# Substitutions in an antibody Fv designed against PatD

The target is the heterocyst frequency control protein PatD: MSLNFKKYQEFATFLEQLSSDVTETRLDAPTLRQRLVVLRQWFVEQIVPLSDVDWREQSYQTEMSKQLRLLEIDMMFFQGARQSSTAQARMKTISDRITTLIQYCHAILQQEAPED

The starting Fv, numbered sequentially along each chain, is: VH: EVQLLESGGGLVQPGGSLRLSCAASGFTQESPYESWVRQAPGKGLEWVSSIIWFLRATYYADSVKGRFTISRDNSKNTLYLQMNSLRAEDTAVYYCARDIVPPNGWTLIMAVWGQGTTVTVSS VL: QAVLTQPASLSASPGASASLTCTLRSGISVGDKSIYWYQQKPGSPPQYLLRYYSDSDKQQGSGVPSRFSGSKDASANAGILLISGLQSEDEADYYCMISHNMEYVFGGGTKLTVL

The two are predicted to dock like this:
Amino acid sequence: MSLNFKKYQEFATFLEQLSSDVTETRLDAPTLRQRLVVLRQWFVEQIVPLSDVDWREQSYQTEMSKQLRLLEIDMMFFQGARQSSTAQARMKTISDRITTLIQYCHAILQQEAPED
Amino acid sequence: EVQLLESGGGLVQPGGSLRLSCAASGFTQESPYESWVRQAPGKGLEWVSSIIWFLRATYYADSVKGRFTISRDNSKNTLYLQMNSLRAEDTAVYYCARDIVPPNGWTLIMAVWGQGTTVTVSS
Amino acid sequence: QAVLTQPASLSASPGASASLTCTLRSGISVGDKSIYWYQQKPGSPPQYLLRYYSDSDKQQGSGVPSRFSGSKDASANAGILLISGLQSEDEADYYCMISHNMEYVFGGGTKLTVL
């Protein structure tokens, strides 16, 4: 399944780049929101339609879809934060969700290994 | 308001090279997804290449892979298409197109188009 | 086999409706795809009209009249652009587009004539 593997690897790479941008580069909130929207659209257009997906892979796709939608909500709260401590907490939530998404990609990539 | 202006078209012999440019003005937001689309005389639209610059991701139609290279200069807000080993079938008007991400909702893919620059490959 | 197939031409009367189809190749389900529609008038670049994924997930282009709408016919594996209340200004070429395998793919286009 080299096409499916390639798409999950690409998505993991994109998520890692975004995570680095969030933690190391100060992106303004509108720019970060735009990038999250593009990344979710990439997922919906490139991963969701994949064929030959077993139920375990489908379960991870469903969870990734939920996390991507929750990220958009987190962005709304981050953009609305008026206090520095509230903004920091919301950014941490965003960063943690990106990390969770990366972990889901790696779990899928390990499941494509010959062990199970 | 974003406006796109293509340049660099012209007449070139088969096997030659051209570099197309697409300058953006009125830009107030990062353009995360940019594309080149061509239209041969009397024919339909054909996607050529796209870049998602912040992901460092580039994509090419099979008909141009290995010959064309898309790139972006963020300091100039300019998109490029380097076209090498040109063939007669590359003769077309080349458009650049840019997505818009609205405040709410899904990305409007190829929502802004330039006026096009004409490339003619003829011996 | 072409990824997207559109009829080459379609004619309709002023005030009537036109239904433009965009059929996806076997192996690609219309249910999985956002269908994008573009209008092109002679001598002009294309203009974005709308995107349709589902009734709850669709987007009209800025300034595009509500008489332009998208839908899908799952049994025909096709996206549909409906133009109601046809006006002479709607005479144009119409292209559908999808994202497939990391690429954007256009249909061949339909020339709509308003007679």

All structures and binding effects are computed rather than measured, and may be mistaken.

## 1. VH R56I

As a variant of the starting template, VH R56I is predicted to be a far weaker binder. The CDR-H2 arginine hydrogen-bonds to target Q17, which an isoleucine side chain cannot do. The mutant cannot be placed reliably on PatD, however, so the loss cannot be assigned to that bond.

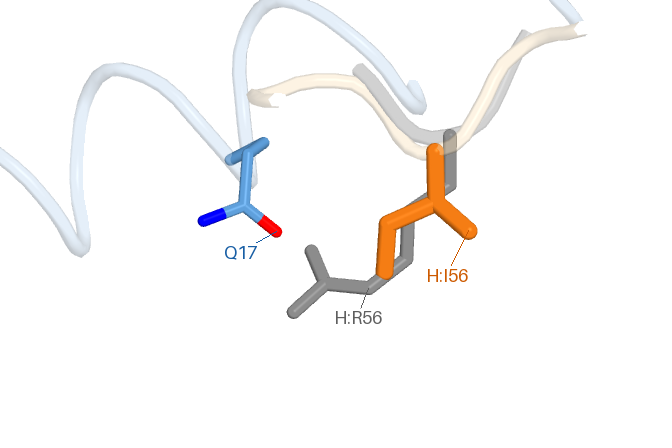
VH R56I beside target Q17, with the old side chain gray, the new one orange and the target blue. In every panel, a dashed line is a polar contact in that particular model; the text counts only contacts that most of the models share.

## 2. VL M102F

With VL M102F, predicted binding holds steady. Both side chains at this CDR-L3 position rest against target W42 and Q46, suggesting that a phenyl ring can supply much the same nonpolar surface as methionine. The template keeps methionine.

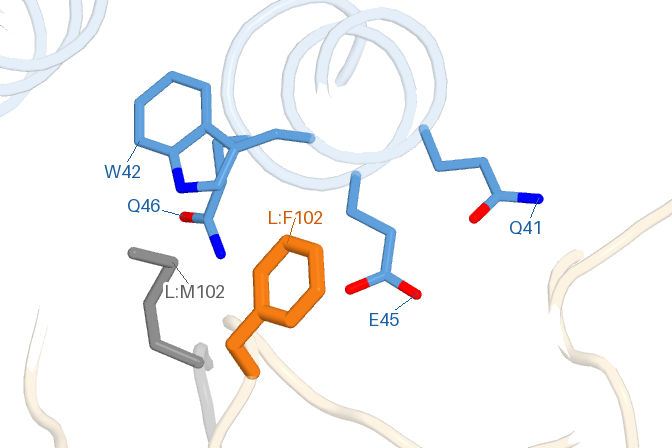
VL M102F with target Q41, W42, E45 and Q46, the old binder superposed on the new pose.

## 3. VH W106L

Once VH W106L is made, the modelled interaction remains about as strong as the template's. The CDR-H3 tryptophan lies against target Q41 and V44, whereas leucine only grazes target R40. The large ring apparently contributes little in this pose, but replacing it offers no gain, and it stays.

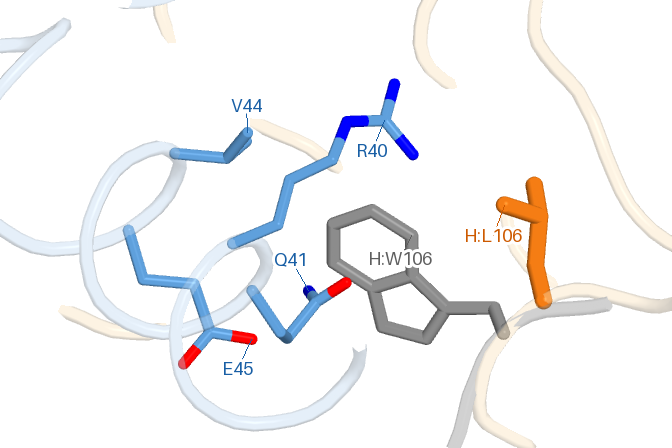
VH W106L with target R40, Q41, V44 and E45.

## 4. VH Y59I

The VH Y59I mutant is expected to bind more weakly than the template and is set aside. The CDR-H2 tyrosine hydrogen-bonds to target W42. Isoleucine lacks both its hydroxyl and its aromatic ring, and either may matter, since the mutant yields no dependable pose to inspect.

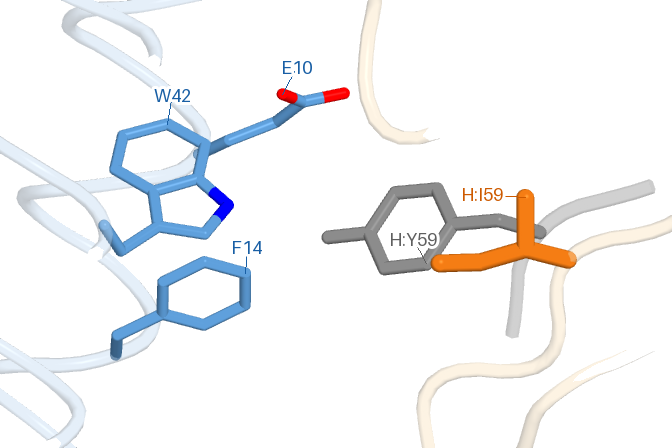
VH Y59I with target E10, F14 and W42.

## 5. VH W53R

With VH W53R, computed binding is essentially unchanged, and the template stands. The CDR-H2 tryptophan only brushes target R35, and arginine finds no lasting partner. The bond from VH R56 to target Q17 also disappears, suggesting that its loss alone would not explain VH R56I.

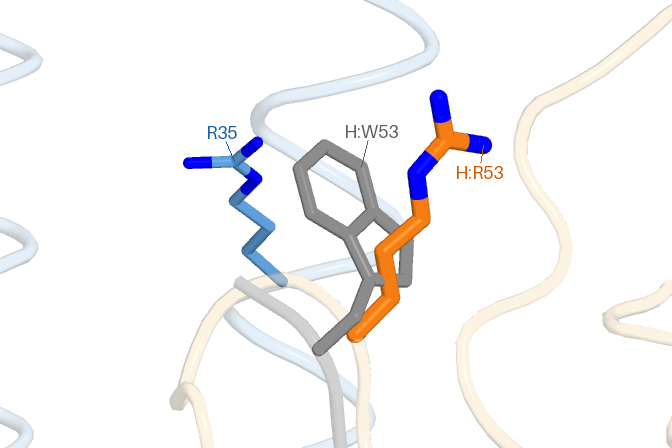
VH W53R beside target R35.

## 6. VL D32R

Once VL D32R is made, the predicted interaction is preserved. Like aspartate, arginine at this CDR-L1 position sits against target P49, and it adds a hydrogen bond to the backbone of target L50. The cost of ordering a long, flexible side chain may offset that bond. The substitution is not adopted.

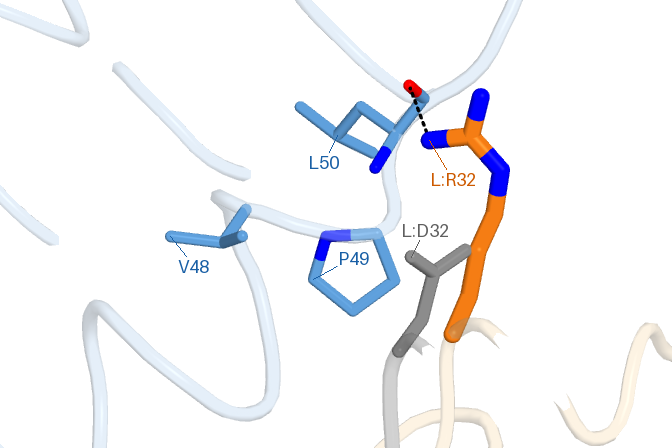
VL D32R with target V48, P49 and L50.

## 7. VH A57I

As a variant of the template, VH A57I is predicted to be an equally effective binder. Either residue at this CDR-H2 position meets target F14, while the mutant loses the bond between VH R56 and target Q17. The added nonpolar bulk seems to bring no net benefit, and alanine remains.

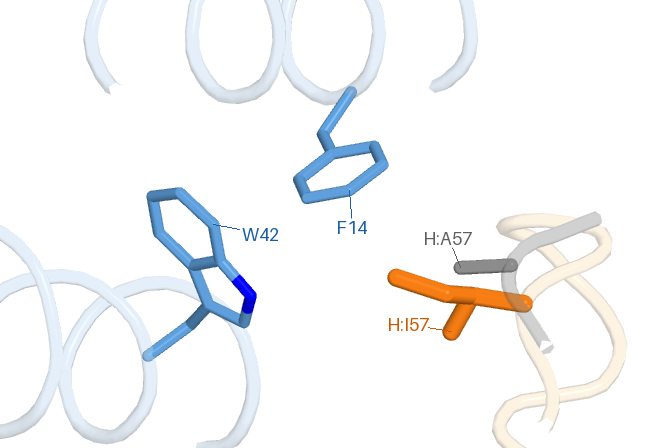
VH A57I with target F14 and W42.

## 8. VH P103D

With VH P103D, modelled binding stays level. Proline and aspartate both hydrogen-bond to target R33 through the CDR-H3 backbone, which probably explains the tolerance. The new negative charge forms no salt bridge with that arginine, and proline is retained.

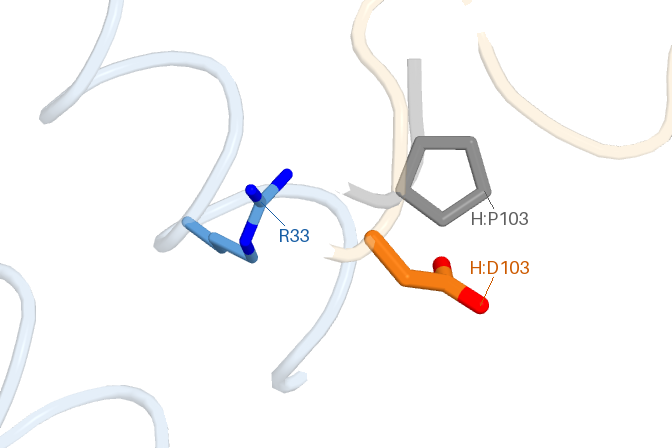
VH P103D beside target R33.

## 9. VL D32S

Once VL D32S is introduced, the computed interaction matches that of the template, which is kept. Serine preserves the contact with target P49. Acidic, basic and small neutral residues thus perform alike here, suggesting that charge matters little.

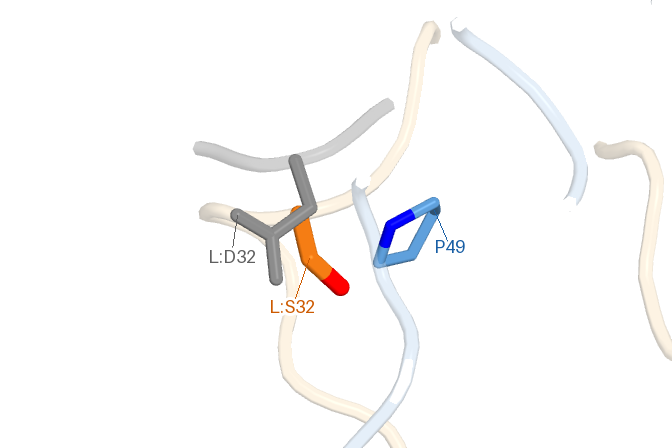
VL D32S beside target P49.

## 10. VH F54Q

Relative to the template, VH F54Q is predicted to be a much weaker binder and is discarded. The CDR-H2 phenylalanine lies across target R35 and V38, whereas the mutant has no reliable placement. A flat ring suits valine and the aliphatic stem of arginine, a helical turn apart, and polar glutamine probably covers this surface poorly.

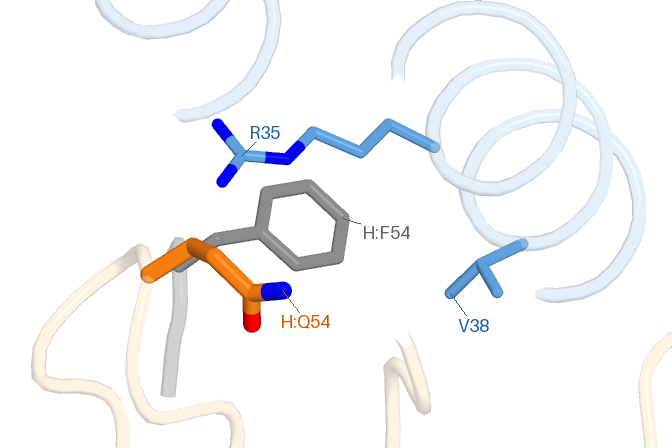
VH F54Q with target R35 and V38, the mutant superposed on the template's pose.

## 11. VH S31A

With VH S31A, predicted binding improves, and this mutant becomes the template. Neither residue at this CDR-H1 position makes a persistent target contact, and VH R56 loses its bond to target Q17, so the contacts do not explain the gain. Removing the hydroxyl might alter the loop's preferred conformation.

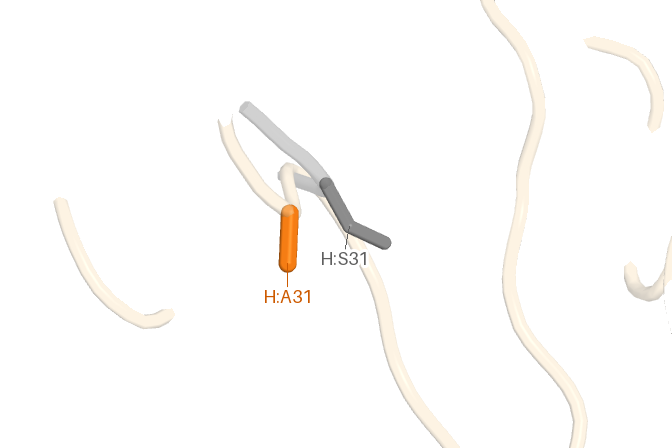
VH S31A, with no target residue near enough to draw.

## 12. VL M102W

Once VL M102W is made, the modelled interaction is undermined. In the new template, methionine contacts target K7, E10, W42 and Q46, and its backbone hydrogen-bonds to Q46. Tryptophan retains only the packing against target K7 and Q46. Because phenylalanine is tolerated, albeit in the earlier template, the likely difficulty is the indole's size or shape rather than aromaticity. Methionine stays.

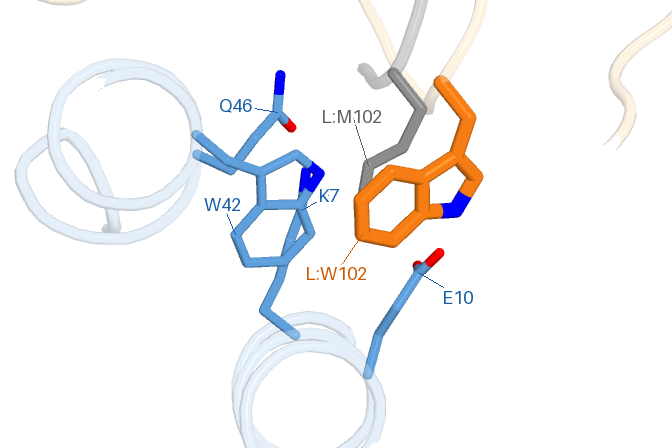
VL M102W with target K7, E10, W42 and Q46.

## 13. VH P103D

As a variant of the template carrying VH S31A, VH P103D is expected to bind equally well. The backbone hydrogen bond to target R33 again survives, supporting the view that this contact depends little on the side chain. The substitution is not carried forward.

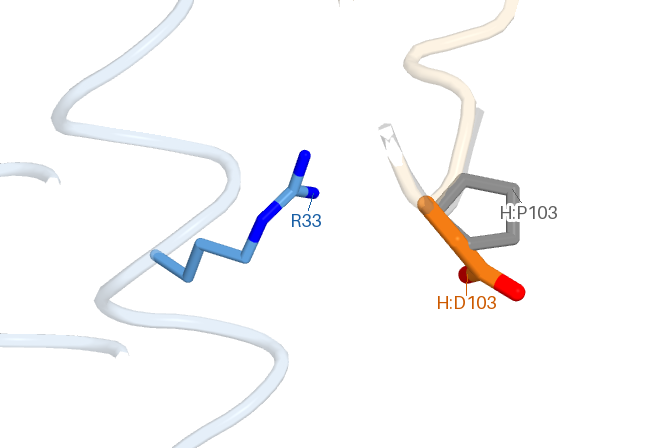
VH P103D beside target R33.

## 14. VH Y33R

With VH Y33R, predicted binding improves greatly, and the mutant becomes the template. Neither tyrosine nor arginine at this CDR-H1 position touches PatD consistently, but the pose shifts. VH P32 now meets target Q34, VH I52 meets target V38, and the backbone of VH G105 hydrogen-bonds to target R33.

In exchange, VH A57 leaves target F14, VH W106 leaves target Q41, and VH Y59 loses a hydrogen bond that it makes to target E10 in the preceding template. The benefit appears indirect, perhaps arising because the loops settle more closely onto the helix bearing target R33, Q34 and V38.

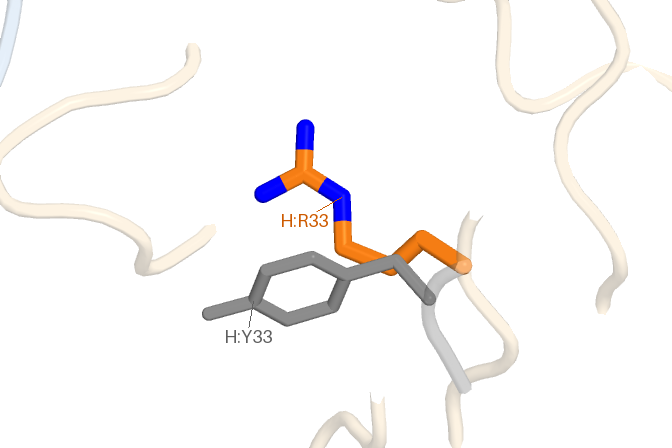
VH Y33R, with no target residue near enough to draw.

## 15. VL N101T

Once VL N101T is made, the predicted interaction is as strong as before. The CDR-L3 asparagine hydrogen-bonds to target Q46 through both side chain and backbone, whereas threonine uses its backbone to reach target E45 and Q46. The new bond may compensate for the lost one. The template is unchanged.

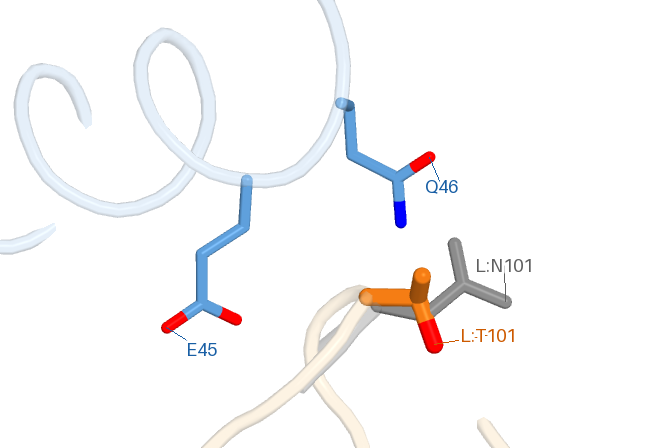
VL N101T with target E45 and Q46.

## The final design and its interface

The best design overall carries VH S31A and VH Y33R, and is predicted to bind far better than the starting Fv, with a confidently modelled interface.

Its sequence is: VH: EVQLLESGGGLVQPGGSLRLSCAASGFTQEAPRESWVRQAPGKGLEWVSSIIWFLRATYYADSVKGRFTISRDNSKNTLYLQMNSLRAEDTAVYYCARDIVPPNGWTLIMAVWGQGTTVTVSS VL: QAVLTQPASLSASPGASASLTCTLRSGISVGDKSIYWYQQKPGSPPQYLLRYYSDSDKQQGSGVPSRFSGSKDASANAGILLISGLQSEDEADYYCMISHNMEYVFGGGTKLTVL

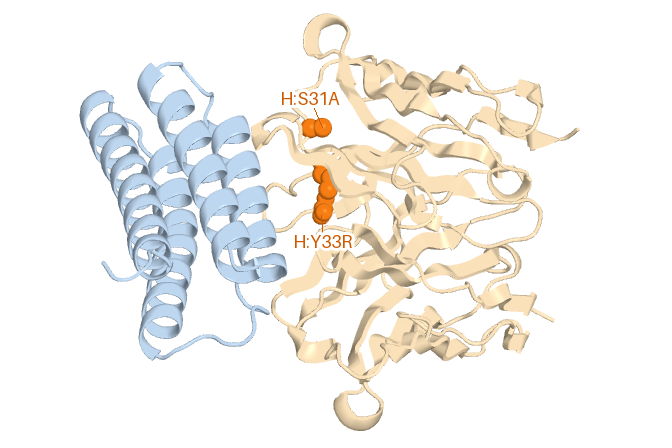
The final complex, with PatD pale blue, the Fv pale orange and the side chains introduced by VH S31A and VH Y33R as orange spheres.

The predictions favor a binder that covers PatD's helical surface with nonpolar side chains. VH I52 and F54 share target V38, VH L55 covers target F14 and L39, and VH V101 and L108 meet target V37. VH W106 lies among target R33, L36, V37, R40, L71, E72 and M75, so the tolerance of leucine in the starting pose may no longer apply.

Polar contacts accompany this packing. The VH Q29 amide bonds to target Q34, acidic VH E30 pairs with target R35, and VH Y59 bonds to target W42. The small polar residues VL S99 and N101 engage target E45 and Q46, respectively. Target R33 is held by the CDR-H3 backbone, and an acid at VH 103 adds nothing evident.

Among the residues compared, the predictions favor alanine at VH 31 and arginine at VH 33, although neither contacts the target steadily. They also favor keeping the aromatic VH F54 and Y59, arginine at VH 56 despite its uncertain role, and a moderately sized nonpolar residue at VL 102. The substitutions they argue against are glutamine at VH 54, isoleucine at VH 56 or 59, and tryptophan at VL 102.